Student: The target is transcription antitermination protein NusB from Spiroplasma, with this sequence: MEKKISELKNRRRKAIQILYRLFLLDENTNKIKQEVLDGFQLETFDEELNDYILDLLENTEEYKDIISELLPETWNWTRLPKVIQSILINAIYEIRKEITPKAVVINESIELTREYLPSFETSFVNGLLDNVKIEN

The starting minibinder is: SKEEDKEKYLKLYKKLLEIYNELKKLKESVKSGSSSSSEEIKKIVKSKIREIGELILQLALAIQSVLDDEEVIEFEELVALLYELAREILSSV

Co-folded model of the target and the binder:
């Protein structure tokens, strides 16, 4: 049976929390991966969530490269606010792995942008994610 | 407004300081042997790790637009200390 919508939204939020910690503190992804493997990141065991987070973290550098290629000429990775970095990395993961339909990912990412950084232009998020392609 | 965002920052920063103090007390009770069971301690610390993650996301707007450079450094140092203290406790039990 498919997961509830609320469970998928909670997973997205948890992924963004972990990515935000990573970017805020400029941490090594291996450190956070070890915390997930040691069971430190969740109050209760959730193997699917753990596998999602581990796979997401494994692909973070590739997704930074994808974002860098899609950014306008006057932008670079470091100019993006760290919460936007986090939203975009998770969004690219969901799109490229075909976990969530692209249109749904874009809408959810815009809503998260409005929630956490309402001063940021959501048209920027929409335009960037619209250019992300499915992994083959 | 900027004033409202700064008040939110100060309130949430205070919550982070409370978590820091709670984790320090827990660490001392583990060291003295007067603490709860290993499993209870792990549950408490994991709950605090989740709470820290939620709080720092709520502060993204303030970090971007309201804090000066010194305040950002102070904030980042506190968050790093929180996670390191949590890790130390979990490793000790």
């Amino acid at each position: 049976m498919e997961k509830k919508i609320s469970e998928l939204k909670n997973r997205r939020r948890k992924a963004i929390q972990i990515l935000y910690r990573l970017f805020l503190l400029d941490e090594n992804t291996n450190k956070i991966k070890q915390e997930v493997l040691d069971g430190f990141q969740l109050e209760t065991f959730d193997e699917e969530l753990n596998d999602y987070i581990l796979d997401l973290l494994e692909n973070t550098e590739e997704y930074k490269d994808i974002i860098s290629e899609l950014l306008p000429e006057t932008w670079n990775w470091t100019r993006l606010p760290k919460v936007i970095q986090s939203i975009l990395i998770n969004a690219i993961y969901e799109i490229r792995k075909e976990i969530t339909p692209k249109a749904v990912v874009i809408n959810e990412s815009i809503e998260l942008t409005r929630e956490y950084l309402p001063s940021f232009e959501t048209s920027f998020v929409n335009g960037l994610l619209d250019n992300v392609k499915i992994e083959n | 407004s900027k004033e409202e965002d700064k008040e939110k920052y100060l309130k949430l920063y205070k919550k982070l300081l409370e978590i820091y103090n709670e984790l320090k007390k827990l660490k001392e009770s583990v060291k003295s042997g007067s603490s709860s069971s290993s499993e209870e301690i792990k549950k408490i610390v994991k709950s605090k790790i989740r709470e820290i993650g939620e709080l720092i996301l709520q502060l993204a707007l303030a970090i971007q637009s309201v804090l000066d450079d010194e305040e950002v450094i102070e904030f980042e140092e506190l968050v790093a200390l929180l996670y390191e203290l949590a890790r130390e406790i979990l490793s000790s039990v």

Tutor: All the structures and binding outcomes we discuss are computed predictions, not laboratory measurements.

Student: Will Glu54Gln, Gln64Asn and Ala80Gln let the binder engage the target more strongly?

Tutor: No, far less strongly, by prediction, so the starting design stays. Binder Gln64 rests against target Pro81 and Leu117, while the shorter asparagine reaches only Leu117. The other two edited positions merely graze the target, before and after. The lost reach may matter, but it isn't tested alone.

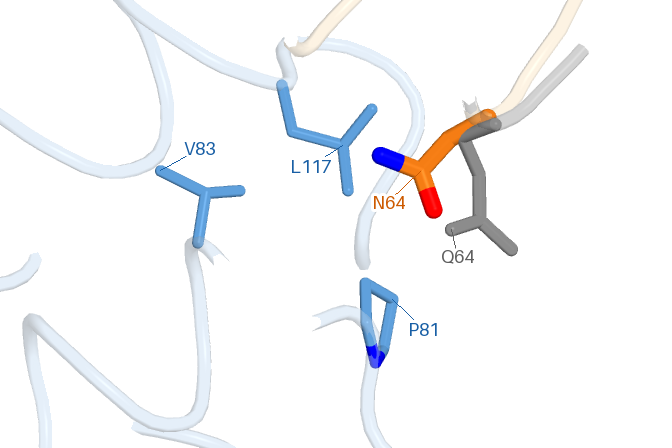
Gln64Asn, with the old side chain gray, the new one orange, and target Pro81, Val83 and Leu117 blue. Throughout, dashed lines are the polar contacts of just the one model drawn; the discussion ignores those that don't recur across predictions.

Student: What do Arg50Met, Gln64Glu and Arg87Ala do to the interaction?

Tutor: Nothing notable; the predicted interaction holds, and the edits are not kept. The binder's arginines give up salt bridges to target Glu43 and Glu35. Met50 instead lies along target Gln41, Leu42 and Glu43, which may compensate, while Glu64, as long as glutamine, retains both partners.

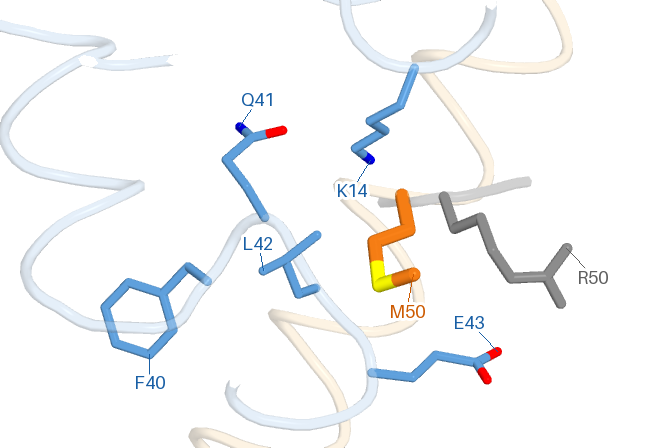
Arg50Met beside target Gln41, Leu42 and Glu43.

Student: Imagine the binder with Lys46Phe, Ile56Gln and Ala80Ile. How would its affinity compare?

Tutor: Predicted affinity is much lower. Phenylalanine loses Lys46's hydrogen bond to the backbone of target Gly39, and polar Gln56 keeps target Tyr20 but lets go of Arg21. Ile80 gains contact with target Leu24 and Leu25, without rescuing the combination.

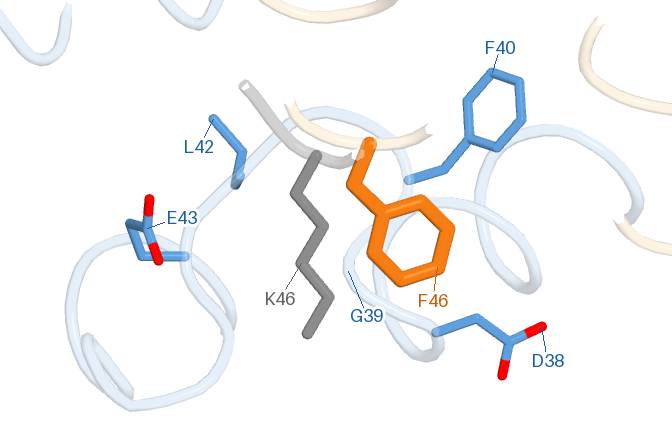
Lys46Phe near target Asp38, Gly39 and Phe40.

Student: Arg50Glu, Glu54Gln and Val79Leu: good idea or bad idea for binding?

Tutor: Neither, really. Modelled binding holds steady, and the starting design stays. Reversing the charge at binder position 50 swaps a salt bridge with target Glu43 for one with Lys14, and Leu79 still meets target Leu25. Glu54Gln is tolerated here, which points toward the other two edits in the first step's loss.

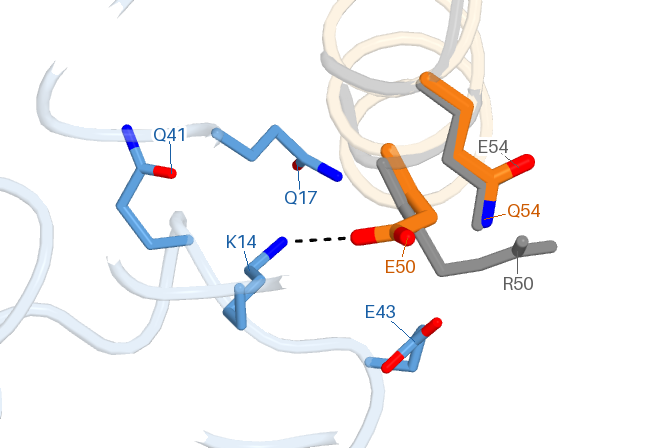
Arg50Glu and Glu54Gln with target Lys14, Gln17 and Glu43.

Student: Will Tyr13Phe, Ile49Tyr and Ala80Ser make the binder hold on more strongly?

Tutor: No, the predicted hold is far weaker. Tyr49 gains contact with target Arg21 and a hydrogen bond to Glu35, but binder Lys46 loses its bond to target Gly39, and binder Leu61 leaves target Leu117. Perhaps the bulky ring shifts the binder's second helix. Position 13 stays off the interface, and Ser80 only brushes it.

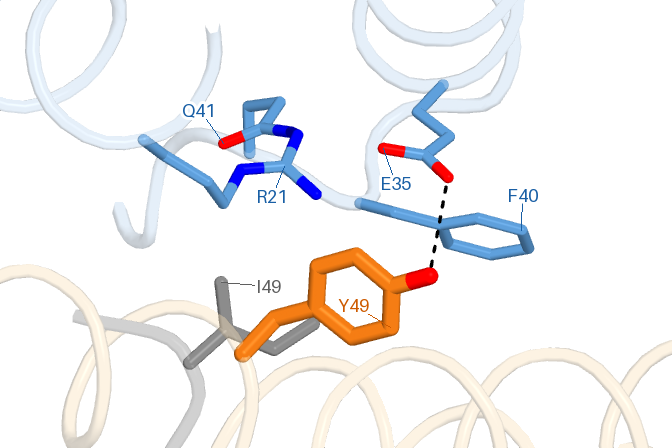
Ile49Tyr among target Arg21, Glu35, Phe40 and Gln41.

Student: Say what Ser47Tyr, Gln64Glu and Tyr83Asp do to the interaction.

Tutor: They loosen it greatly in the prediction. Tyr83, on the binder's third helix, lies against target Arg21 and Leu25. Aspartate forms a salt bridge with Arg21 but abandons Leu25. The other edits leave their contacts unchanged, so I infer that charge is a poor substitute for the ring's broad surface.

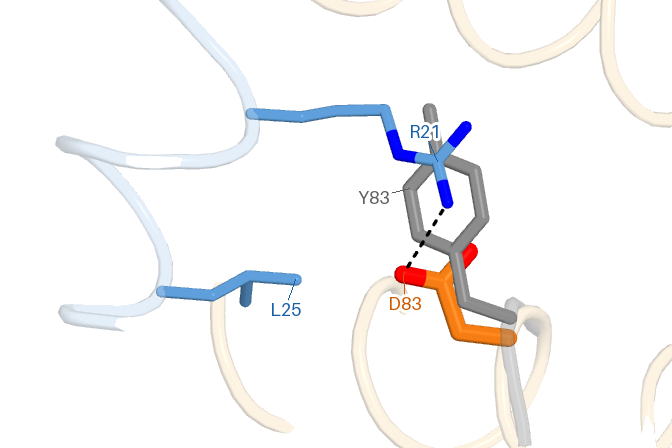
Tyr83Asp with target Arg21 and Leu25.

Student: How would affinity compare with Lys46Ser, Arg50His and Leu57Gln?

Tutor: It is expected to be far lower. Binder Leu57 nestles among target Ile16, Gln17, Tyr20 and Tyr116. Glutamine hydrogen-bonds to Gln17 and Tyr116 but loses the other two, probably a poor trade in a largely nonpolar site. Ser46 also loses the bond to target Gly39, while His50 exchanges the salt bridge for a hydrogen bond to target Lys14.

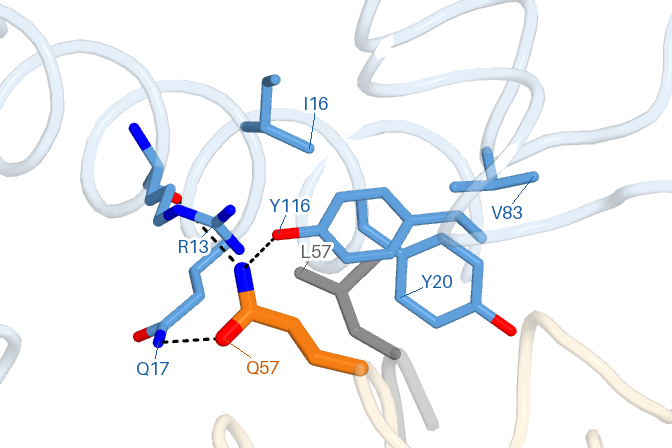
Leu57Gln among target Ile16, Gln17, Tyr20 and Tyr116.

Student: Are Ile63Val, Gln64Glu and Glu76Lys a good or bad idea?

Tutor: A good idea: predicted affinity rises, and this becomes the best design so far. Val63 hardly meets the target, Glu64 keeps its partners, and Lys76 stays against target Leu24 while losing the salt bridge to Lys82. That doesn't explain the gain, though new contacts elsewhere, from binder Ile49, Ala80 and Tyr83 to target Gln41, Leu25 and Phe40 respectively, suggest closer seating.

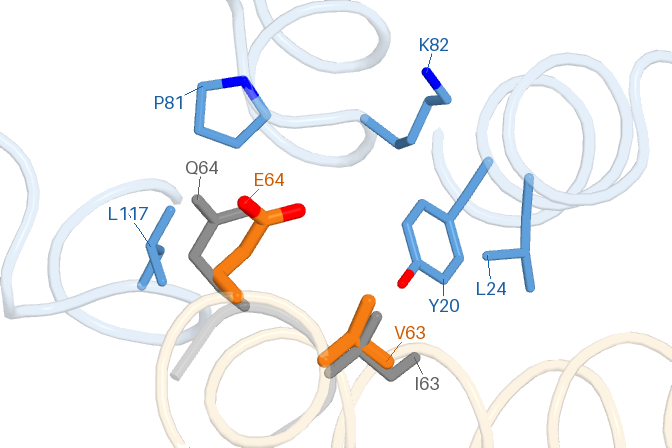
Gln64Glu and Ile63Val with target Tyr20, Leu24, Pro81 and Leu117.

Student: On that design, will Lys46Arg, Arg50Tyr and Leu61Asn engage the target more strongly?

Tutor: No, about as strongly in the model, so they are dropped. Arg46 preserves the bond to target Gly39, and Tyr50 settles against target Lys14 and Gln17. Asn61 still meets target Leu117, adding Pro118 and a backbone-to-backbone hydrogen bond with Tyr116. Extra contacts need not improve a design.

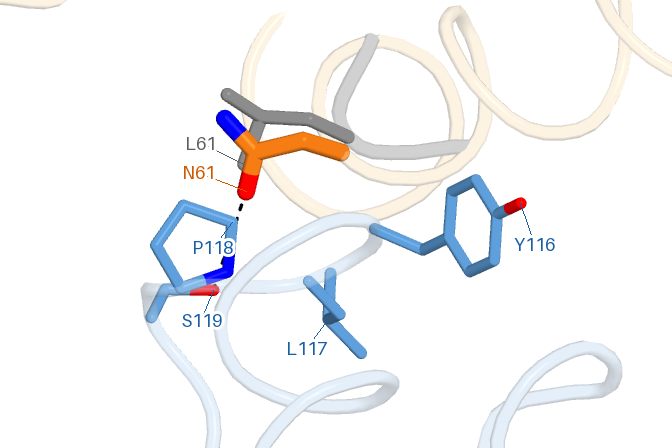
Leu61Asn beside target Tyr116, Leu117 and Pro118.

Student: What happens to the interaction with Ile56Phe, Leu61His and Ala80Met?

Tutor: It is predicted to loosen. Phe56 spreads from target Tyr20 onto Arg21, Leu24 and Leu25. Met80 stays on target Leu25, but binder Val79 loses it, and His61 trades target Leu117 for Pro118 and a backbone bond to Tyr116. The larger side chains may crowd their neighbours.

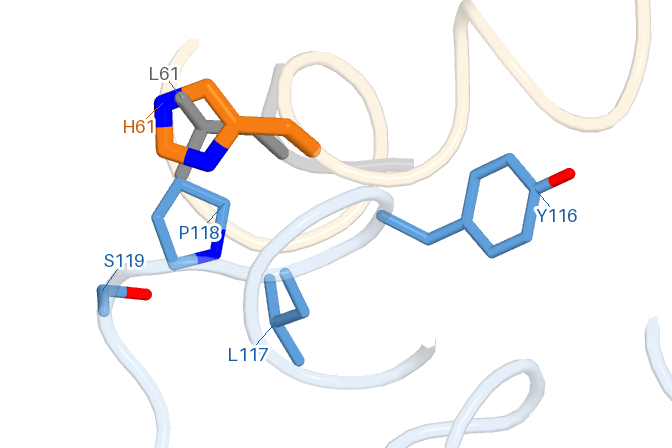
Leu61His beside target Tyr116, Leu117 and Pro118.

Student: Imagine the best design so far with Gly53Leu, Ser65Glu and Tyr83Phe. How does its affinity compare?

Tutor: Computed affinity is higher, and all three edits carry forward. Where glycine only skimmed target Gln17, Leu53 fits against Gln17, Ile18 and Arg21, plausibly filling a gap. Ser65 had no stable partner, whereas the longer Glu65 reaches target Leu117 and hydrogen-bonds to Ser119. Phe83 keeps target Arg21 but loses Phe40. No single edit can claim the gain.

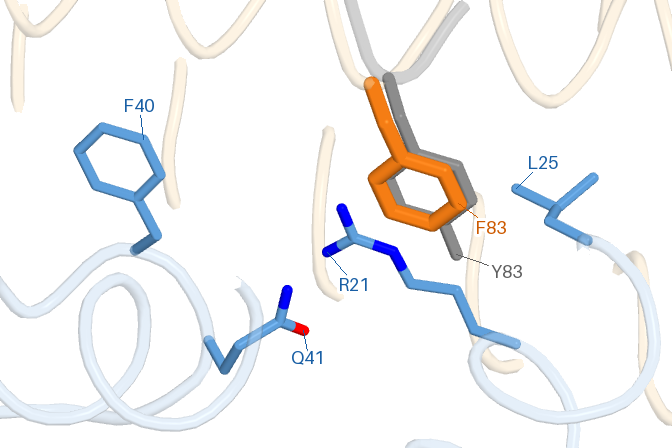
Tyr83Phe with target Arg21, Leu25 and Phe40.

Student: Ile56Val, Ala60Phe and Arg87Gln: good or bad for binding?

Tutor: Bad; predicted binding drops sharply. Binder Ala60 sits against target Tyr20 and Val83. Phenylalanine adds target Leu117, but binder Leu61 loses both that residue and Pro118, as though the ring wedges the surfaces apart. Val56 also loses target Arg21, and Gln87 the salt bridge to target Glu35.

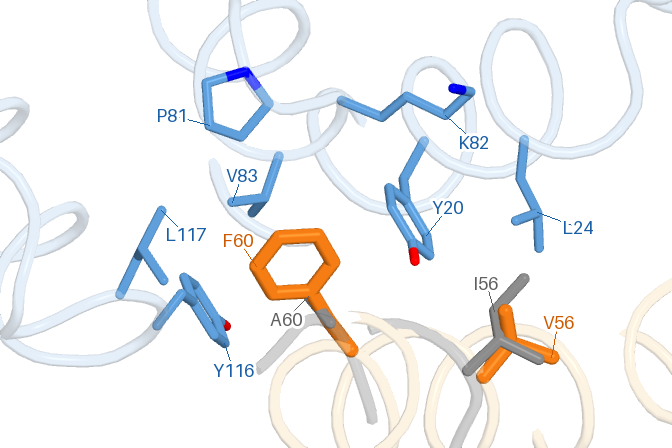
Ala60Phe and Ile56Val near target Tyr20, Val83 and Leu117.

Student: Will Glu28Ala, Ile56Val and Leu85Val give stronger engagement?

Tutor: No, predicted binding is about as strong, and they are not kept. Binder positions 28 and 85 have no lasting target contact. Val56 again keeps target Tyr20 and loses Arg21, apparently at little cost. Since removing binder Arg87 was also tolerated earlier, Ala60Phe is the likeliest cause of the previous step's drop.

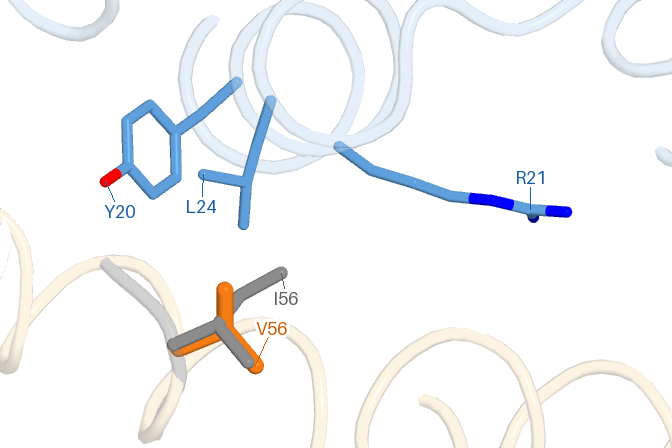
Ile56Val with target Tyr20, Arg21 and Leu24.

Student: Say what Ile49Val, Glu64Ile and Lys76Trp do to the interaction.

Tutor: They loosen the modelled interaction severely. The smaller Val49 slips back from target Phe40, and Ile64 loses target Pro81 and scarcely reaches Leu117. Trp76 remains on target Leu24. Isoleucine branches close to the backbone and may lack the reach that position 64 seems to need.

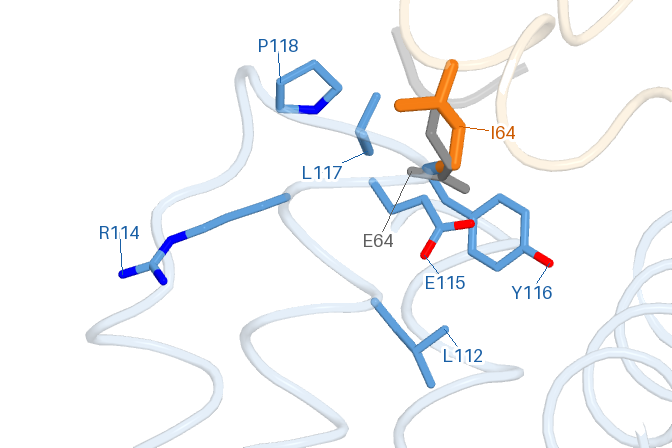
Glu64Ile, with the old binder overlaid on the new pose, near target Tyr116, Leu117 and Pro118.

Student: Suppose the edits are Lys46Phe, Glu64Leu and Phe83Gln. How would affinity compare?

Tutor: It is predicted to be far lower. The original residues meet target Gly39, Pro81, Leu117 and Arg21, but the edited binder cannot be placed reliably, so there are no trustworthy new contacts to explain the loss.

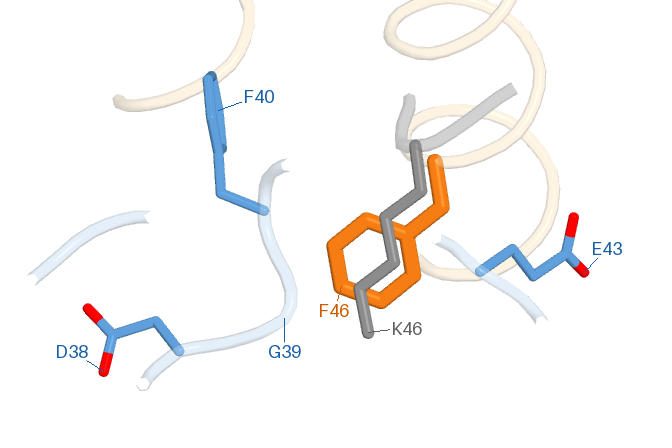
Lys46Phe with target Asp38, Gly39, Phe40 and Glu43.

Student: Are Leu53Phe, Glu65Asp and Phe83Ile a good or bad idea?

Tutor: A bad idea; computed binding drops. Phe53 keeps target Arg21 but trades Gln17 and Ile18 for Gln41, suggesting that the flat ring fits less well than leucine. The shorter Asp65 still bonds to target Ser119 but misses Leu117, while Ile83 keeps target Arg21 and adds Phe40.

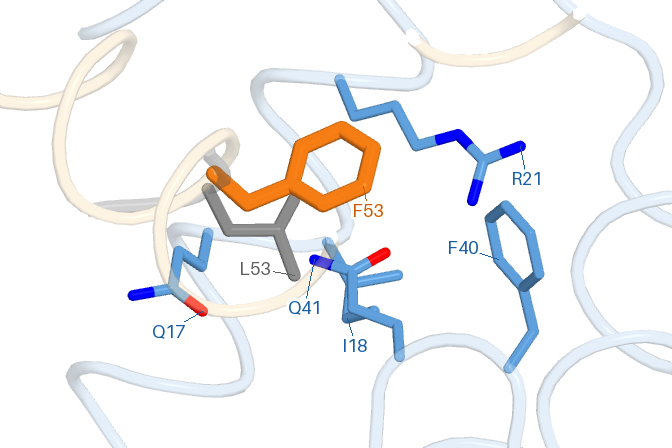
Leu53Phe among target Gln17, Ile18, Arg21 and Gln41.

Student: Will Glu28Ala, Phe83Tyr and Glu84Asp let the binder engage more strongly?

Tutor: No, less strongly, according to the prediction. Asp84 loses glutamate's salt bridge to target Lys31. Tyr83 keeps target Arg21 and regains Phe40, while binder Ala80 leaves target Leu25. Ala28 makes no contact, so the other edits are likelier causes, though that bridge also disappeared without evident cost in the earlier step containing Glu28Ala.

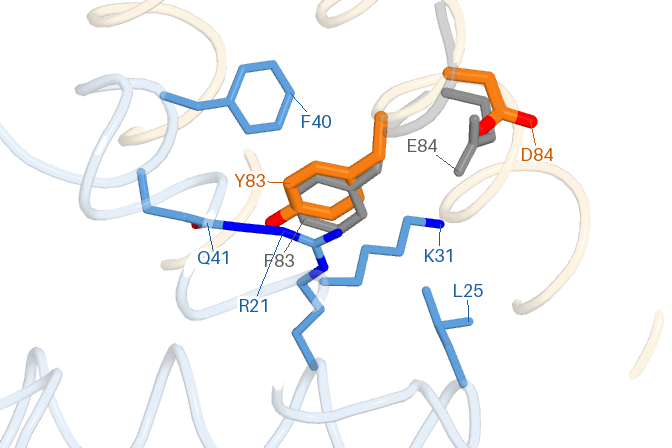
Phe83Tyr and Glu84Asp with target Arg21, Leu25, Lys31 and Phe40.

Student: Which design comes out best overall?

Tutor: The predictions favor the one carrying Gly53Leu, Ile63Val, Gln64Glu, Ser65Glu, Glu76Lys and Tyr83Phe, whose interface is modelled with confidence: SKEEDKEKYLKLYKKLLEIYNELKKLKESVKSGSSSSSEEIKKIVKSKIREILELILQLALAVEEVLDDEEVIEFKELVALLFELAREILSSV

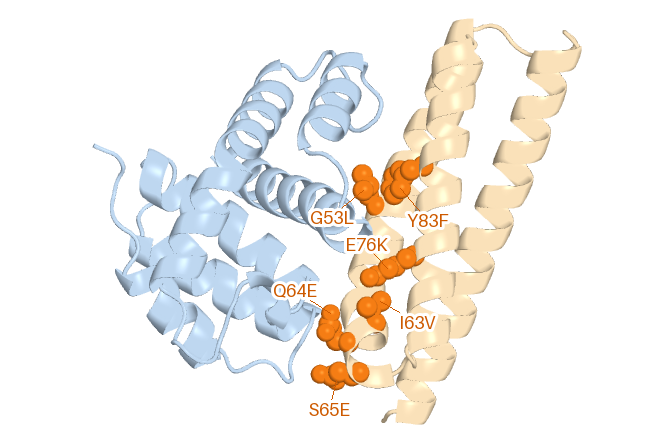
The final complex, with the target pale blue, the binder pale orange, and side chains that differ from the start as orange spheres.

Student: So what does this target want from a binder?

Tutor: The edits came in groups, so each preference is an inference. The predictions favor a snug nonpolar face on the binder's second and third helices: leucine at 53 against target Gln17, Ile18 and Arg21, leucine at 57 among target Ile16, Tyr20 and Tyr116, isoleucine or valine at 56 on target Tyr20, and an aromatic ring at 83, probably phenylalanine, on target Arg21. They favor alanine at 60 and 80, where every replacement came in a losing step.

Around that core, they favor lysine or arginine at 46 beside target Gly39, isoleucine at 49 on target Phe40, glutamate or glutamine at 64 spanning target Pro81 and Leu117, and glutamate at 65 reaching target Leu117 and Ser119. Binder position 50 accepts varied chemistry. They disfavor polar replacements in the core, extra bulk where the fit is already close, and shorter side chains at 64 and 65, and a new hydrogen bond or salt bridge does not reliably repay lost packing.